User: My target is a DAK2 domain-containing protein from the Asgard group: MYQTIVTTMISDHHILDPILFKEMMIRSEKSIEIEKENINAINVFPIPDGDTGSNMFFTLKAIVNEVREVTELTGDAILQAISKGSFIGAKGNSGVIYSQFLIGVVEHLEKAEIITPQVFSEALIEGTDFAYDSVLNPTEGTILTVMKEVTEKAKSIILGNPEIEWIEYMEILVEIAFDCLERTTEMLDVLKEANVVDAGAKGFVLIFESWKDIILAR

My starting design is a 68-residue minibinder: MRFRSSDEFDLFLRQMNRQFRILQRNSNDEDAEEEFQRFLREIRGDPPSISFSDVLRRFRRFLRRLRR

Where does it sit?

Expert: Binder helices 1 and 3 surround the target's Phe87. Helix 1 runs past target Ile88 and Val96, while helix 3 stretches from target Lys84 to Asp133 and Leu136. Every structure and binding outcome here is computed, and none is measured.

User: Would ordering Leu23Arg give me a better binder than I have now?

Expert: No, an equivalent one is predicted. In helix 1, Leu23 rests against target Val96 and Ser134. Arginine leaves Val96 but reaches target Val135, Leu136 and the Asp133 backbone, while binder Arg60 loses its salt bridge to Asp133. Gains and losses may cancel, and the start remains the working design.

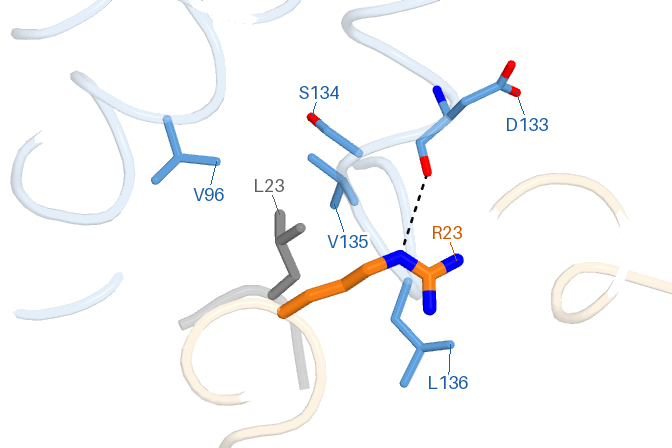
Leu23Arg, with the old side chain gray, the new one orange, and target Val96 and Asp133 to Leu136 blue. Each close-up shows one of several predicted models, with close polar atoms joined by dashes; some don't hold up in repeat predictions, and the text doesn't count them.

User: I need a binder at least as good as the working design. Does Gln15Ile with Gln19Met clear that bar?

Expert: No, it is predicted to fall far short. Both helix 1 glutamines hydrogen-bond to the target backbone around Phe87. Bulky nonpolar replacements may fit poorly there, but the variant cannot be placed reliably, and neither change can be blamed alone.

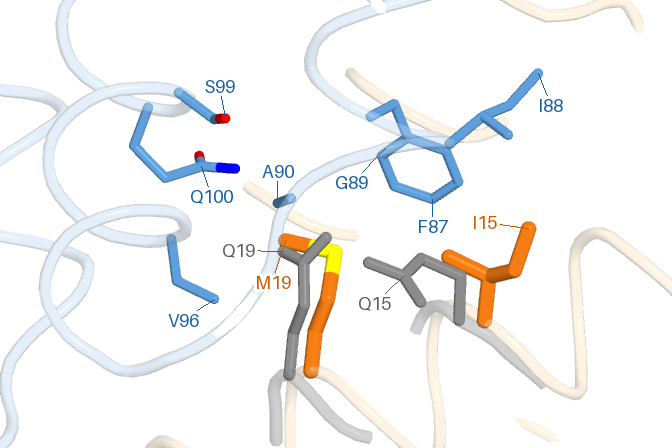
Gln15Ile and Gln19Met beside target Phe87, Ile88, Ala90 and Val96.

User: Does Leu23Phe make this a weaker binder?

Expert: No, a stronger one is predicted, and it becomes the working design. Phenylalanine trades leucine's contact with target Val96 for packing along Ser134, Val135 and Leu136, and its backbone hydrogen-bonds to that of Leu136. The broad nonpolar ring probably covers this stretch better.

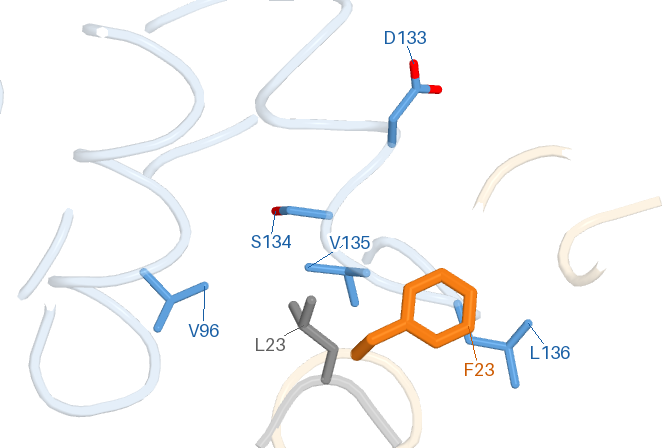
Leu23Phe with target Val96, Ser134, Val135 and Leu136.

User: Would ordering Arg67Val give me a better binder?

Expert: No, a worse one is expected. In helix 3, Arg67 forms a salt bridge with target Asp133, hydrogen-bonds to the Val135 backbone and lies against Leu136. Valine only grazes Leu136, apparently lacking the reach and polar tip this spot favors.

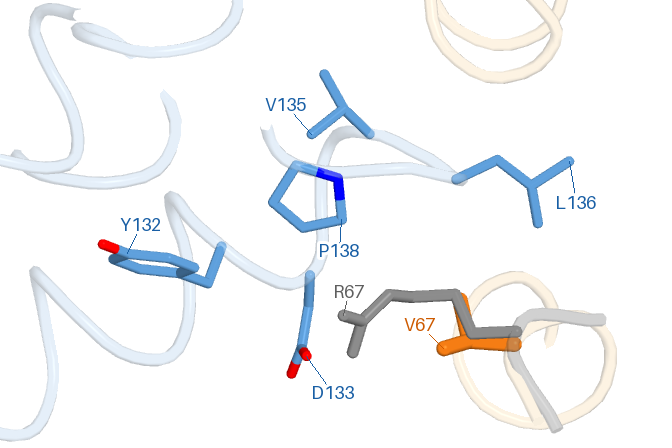
Arg67Val with target Asp133, Val135 and Leu136.

User: Is the variant with Phe52His and Arg67Val at least as good as the working design?

Expert: No, its predicted binding falls far short. Valine again loses the arginine's polar contacts. In helix 3, Phe52 covers target Ser83, Lys84 and Phe87, whereas histidine keeps only Lys84. The drop exceeds that for Arg67Val alone, suggesting that the smaller, more polar ring adds a cost.

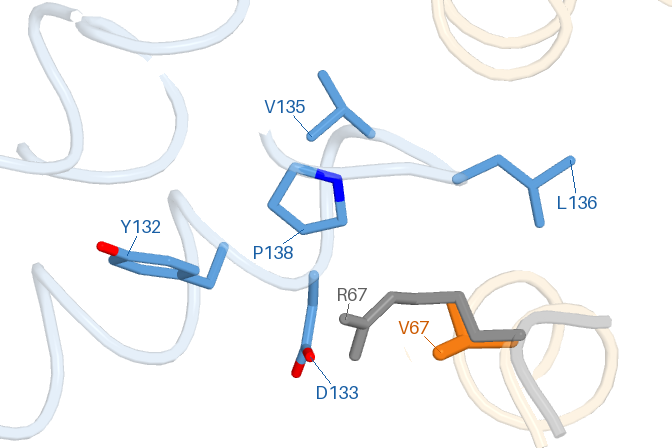
Arg67Val, one of the paired changes, near target Asp133 and Leu136.

User: Does Arg4Lys weaken binding?

Expert: No, predicted binding is essentially unchanged. Arg4, in the binder's opening loop, forms salt bridges with target Glu66 and Glu69. Lysine loses them and stays near the like-charged target Lys84, so those bridges seem to add little. The working design keeps arginine.

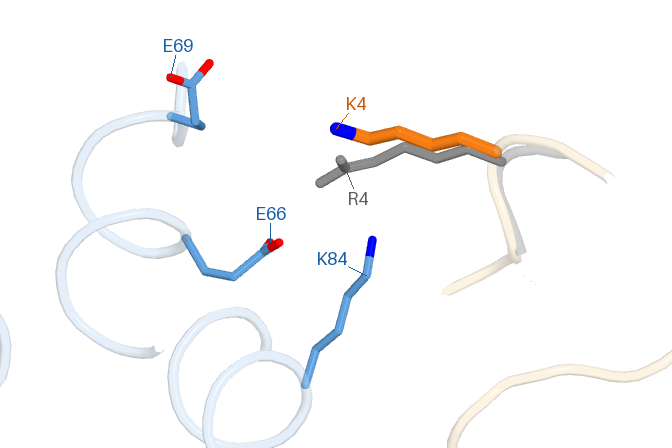
Arg4Lys with target Glu66, Glu69 and Lys84.

User: Would ordering Phe52Glu with Arg60Trp get me a better binder?

Expert: No, a far worse one is predicted, with no dependable placement on the target. Glutamate puts a charge where Phe52 meets target Phe87. Tryptophan cannot reproduce the salt bridge from Arg60, also in helix 3, to target Asp133. Either change or both could be responsible.

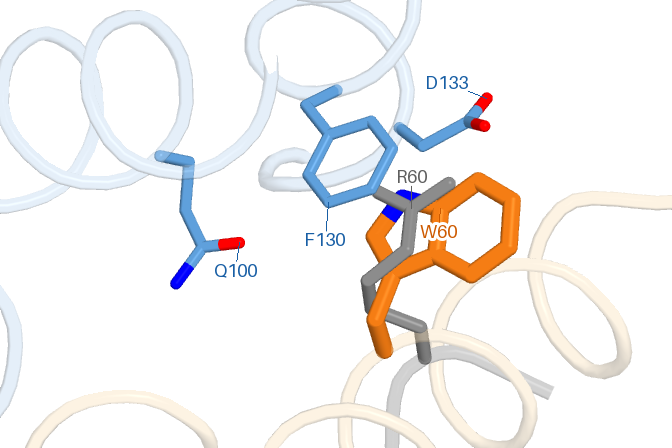
Arg60Trp with target Gln100, Phe130 and Asp133.

User: Does the Leu63Tyr variant at least match the working design?

Expert: No, it falls short in the predictions. Leu63, in helix 3, only brushes target Asp133, and tyrosine makes similarly faint contact with Asp133 and Ser134. Binder Arg64 and Arg67 lose some packing against the target, so the larger ring may disturb its neighbors.

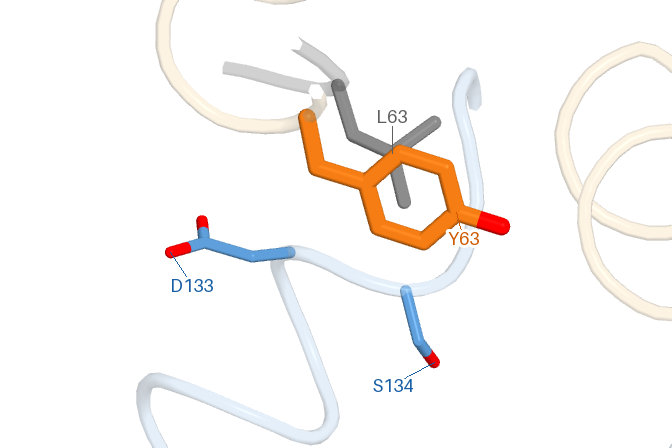
Leu63Tyr beside target Asp133 and Ser134.

User: Do Gln19Ser and Arg67Lys together make a weaker binder?

Expert: No, a stronger one is predicted, and both enter the working design. Serine gives up glutamine's hydrogen bonds to target Gln100 and the Phe87 backbone, leaving only light contact. Lysine loses the salt bridge to target Asp133, keeps the Val135 and Leu136 contacts, and adds a hydrogen bond to the Tyr132 backbone. Its charged tip may suit those backbone carbonyls, but neither change can be credited alone.

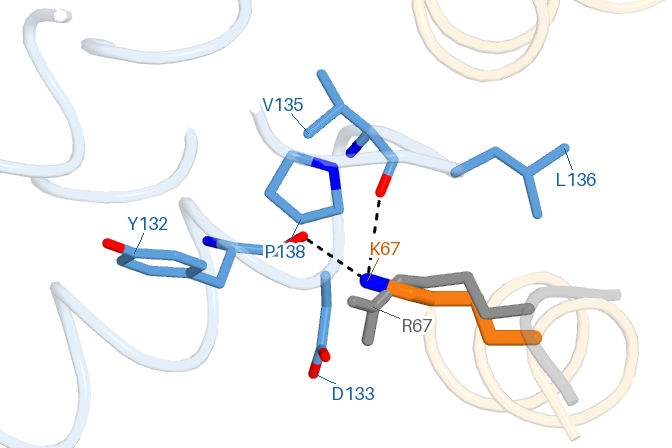
Arg67Lys with target Tyr132, Asp133, Val135 and Leu136.

User: Would ordering Gln15Ala with Ile22Val improve on what I have now?

Expert: No, the modelled binding is equivalent, so neither is kept. Alanine still meets target Phe87 and Ile88 but loses the hydrogen bond to the Ala90 backbone. Binder Arg18 picks that up, perhaps compensating. Further along helix 1, valine retains isoleucine's contacts with target Asn93 and Val96 but not Gly92.

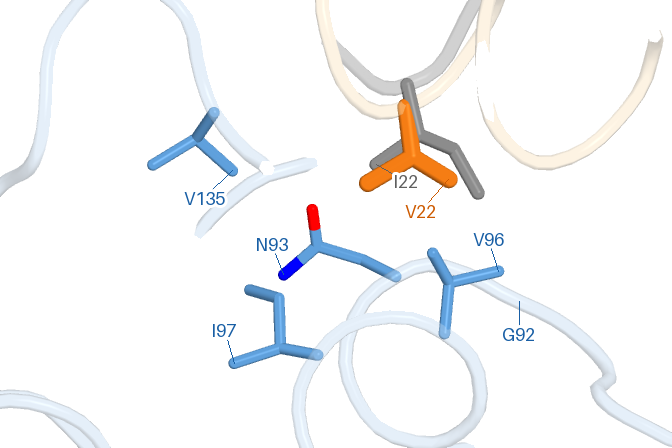
Ile22Val with target Gly92, Asn93 and Val96.

User: I need to match the working design or beat it. Does Phe23Leu clear that bar?

Expert: No, it is expected to fall short. Leucine keeps the backbone hydrogen bond to target Leu136 and gains Val96 and Gln100, but no longer packs against Leu136. This suggests that phenylalanine's advantage lies in the ring's fit more than in that bond.

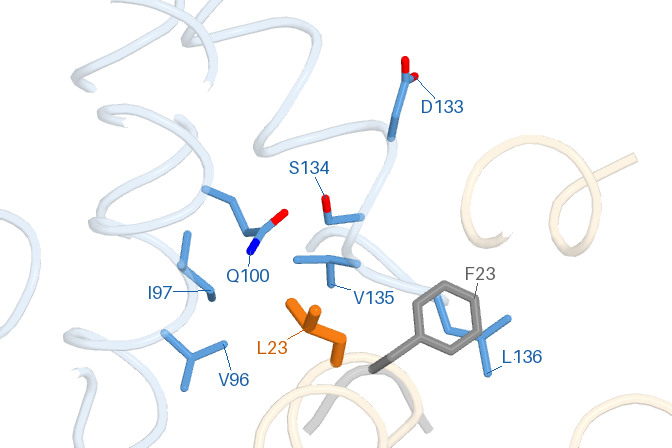
Phe23Leu with target Val96, Gln100 and Ser134 to Leu136.

User: Does Ile22Val with Phe59Tyr weaken the binder?

Expert: No, computed binding is about the same, and the working design stands. Valine again loses target Gly92. In helix 3, tyrosine leans on target Phe87 as Phe59 does, so there appears to be room for its hydroxyl.

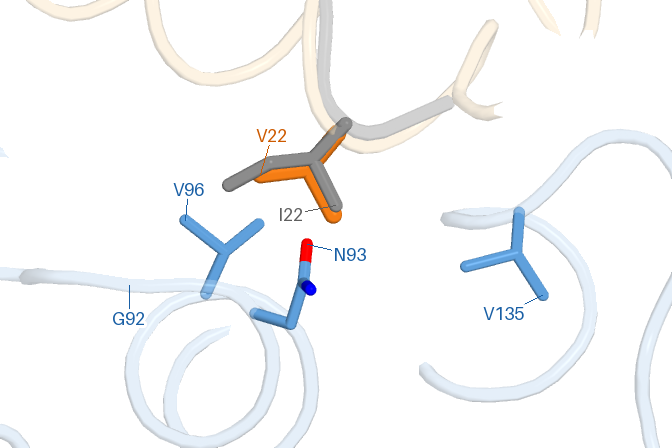
Ile22Val near target Gly92, Asn93, Val96 and Val135.

User: Would Met16Ala with Ile22Val be a better binder to order?

Expert: No, it is predicted to be equivalent and is not adopted. Met16, in helix 1, presses against target Phe87, which alanine hardly reaches, and valine behaves as before. Other binder residues around that ring may make the methionine dispensable.

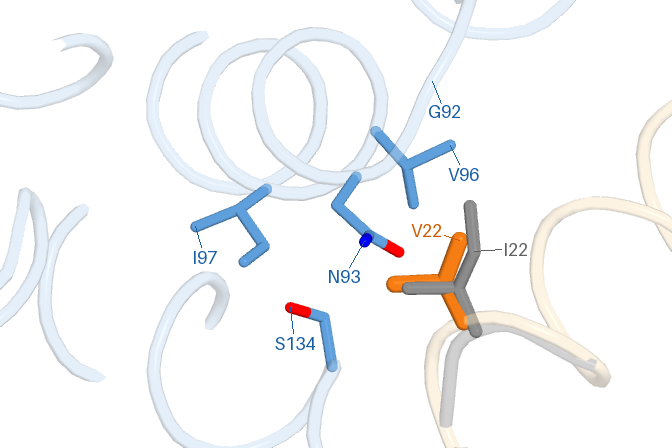
Ile22Val beside target Gly92, Asn93, Val96 and Ile97.

User: Is Ile22Val alone at least as good as the working design?

Expert: Yes, it roughly matches it in predicted binding. One carbon shorter, valine still packs against target Asn93 and Val96, so the lost Gly92 contact seems unimportant. With nothing gained, Ile22 stays.

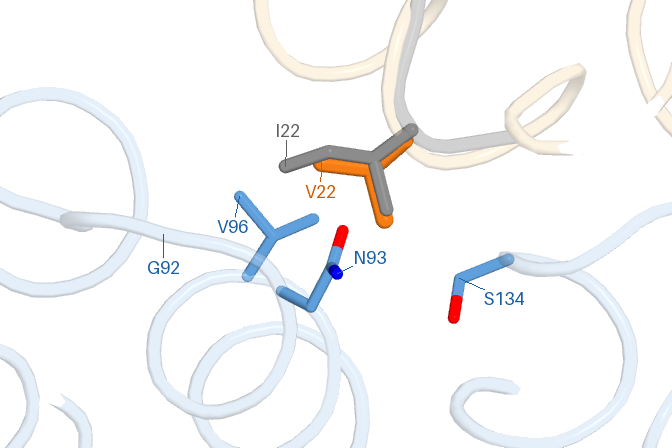
Ile22Val with target Gly92, Asn93, Val96 and Ser134.

User: Does Arg60Asp make this a weaker binder?

Expert: Yes, it is predicted to be far weaker. In the working design, Arg60 pairs with target Glu107 and lies against Phe130. With aspartate, the binder docks differently, putting that residue near target Lys84 and Glu66. A short, negative side chain is probably unwelcome in the acidic patch that arginine occupies.

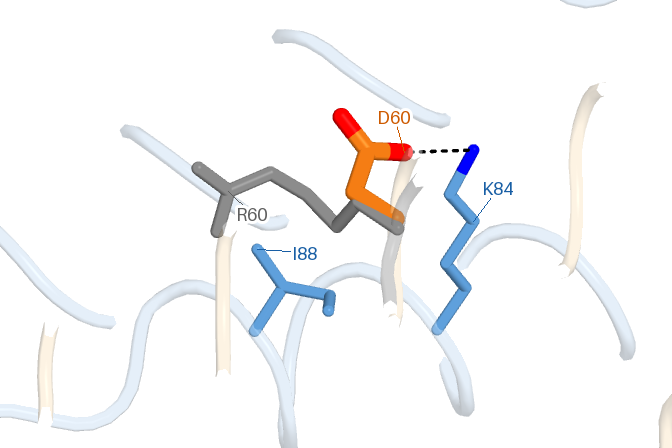
Arg60Asp, with the old binder laid onto the new pose and target Lys84 and Ile88 drawn.

User: Would ordering Phe12Leu with Phe52Ala give me a better binder?

Expert: No, a much worse one is expected. In helix 1, leucine preserves Phe12's contact with target Phe87. Alanine loses Phe52's hold on target Ser83, Lys84 and Phe87, and binder Leu56 comes off target Ile103. Position 52 looks the likelier cause, though this variant does not isolate it.

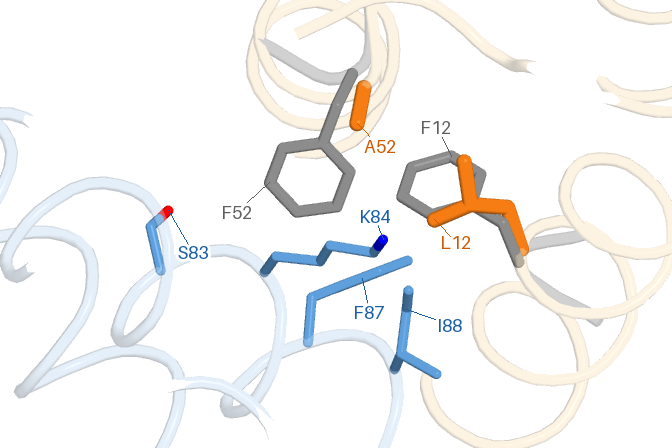
Phe52Ala and Phe12Leu with target Ser83, Lys84, Phe87 and Ile88.

User: Does the Arg4Ile variant meet the bar set by the working design?

Expert: Yes, it is predicted to match it, without replacing it. Isoleucine drops the salt bridges to target Glu66 and Glu69 and only skims Lys84. As with lysine, the loss costs little, perhaps because water competes for such charges.

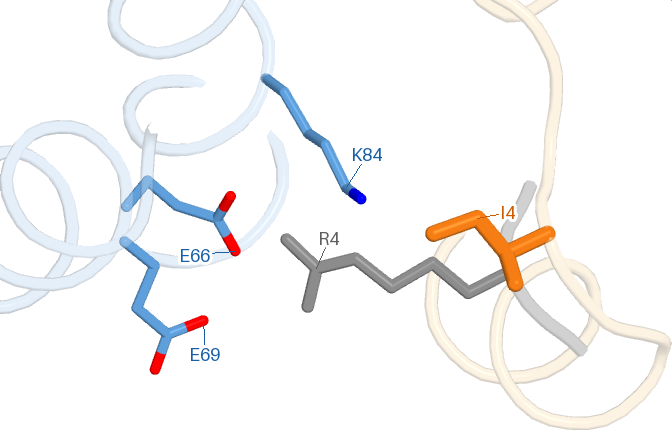
Arg4Ile with target Glu66, Glu69 and Lys84.

User: Does Phe23Tyr weaken binding?

Expert: Yes, weaker binding is predicted. Tyrosine keeps the same contacts with target Ser134, Val135 and Leu136, although binder Leu11 loses target Ile88. The hydroxyl may be costly to bury, but the contacts do not clearly explain the result.

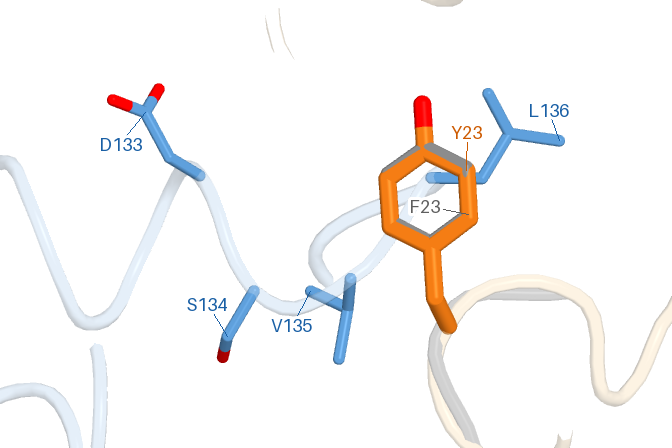
Phe23Tyr beside target Asp133 to Leu136.

User: Which design comes out best overall?

Expert: The one carrying Gln19Ser, Leu23Phe and Arg67Lys, which has a confidently modelled interface and is predicted to bind better than the start: MRFRSSDEFDLFLRQMNRSFRIFQRNSNDEDAEEEFQRFLREIRGDPPSISFSDVLRRFRRFLRRLKR

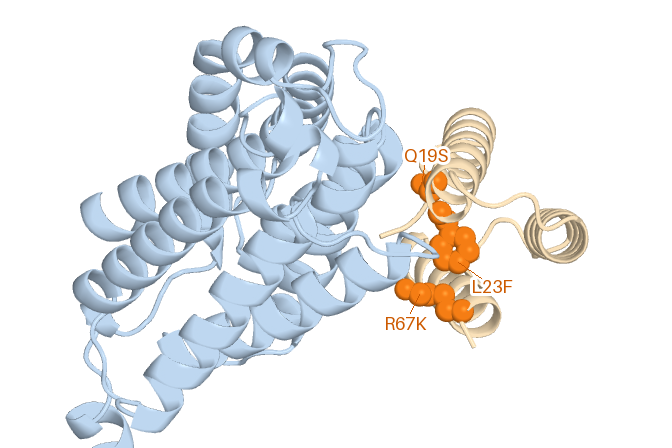
The whole final complex, with the target pale blue, the binder pale orange, and the side chains changed from the start as orange spheres.

User: What does this target want from a binder?

Expert: The predictions favor nonpolar cover around target Phe87, supplied here by binder residues including Phe12, Phe52, Leu56 and Phe59. They especially favor keeping Phe52, since every variant replacing it fares far worse, though each carries a second change. Against target Ser134 to Leu136, they prefer phenylalanine at binder position 23. Leucine and tyrosine do worse, and arginine only matches leucine.

On helix 3, they favor long, positive side chains: Arg60 by the target's acidic patch, and Lys67 reaching the backbone of target Tyr132 and Val135. Lysine's advantage over arginine is seen only alongside the small serine at binder position 19.

Binder positions 4 and 22 look tolerant, as do alanine at 15 or 16 and tyrosine at 59 in the pairs tried. The predictions argue against an acid at 60, valine at 67, tyrosine at 63, and bulky nonpolar residues at 15 and 19 together.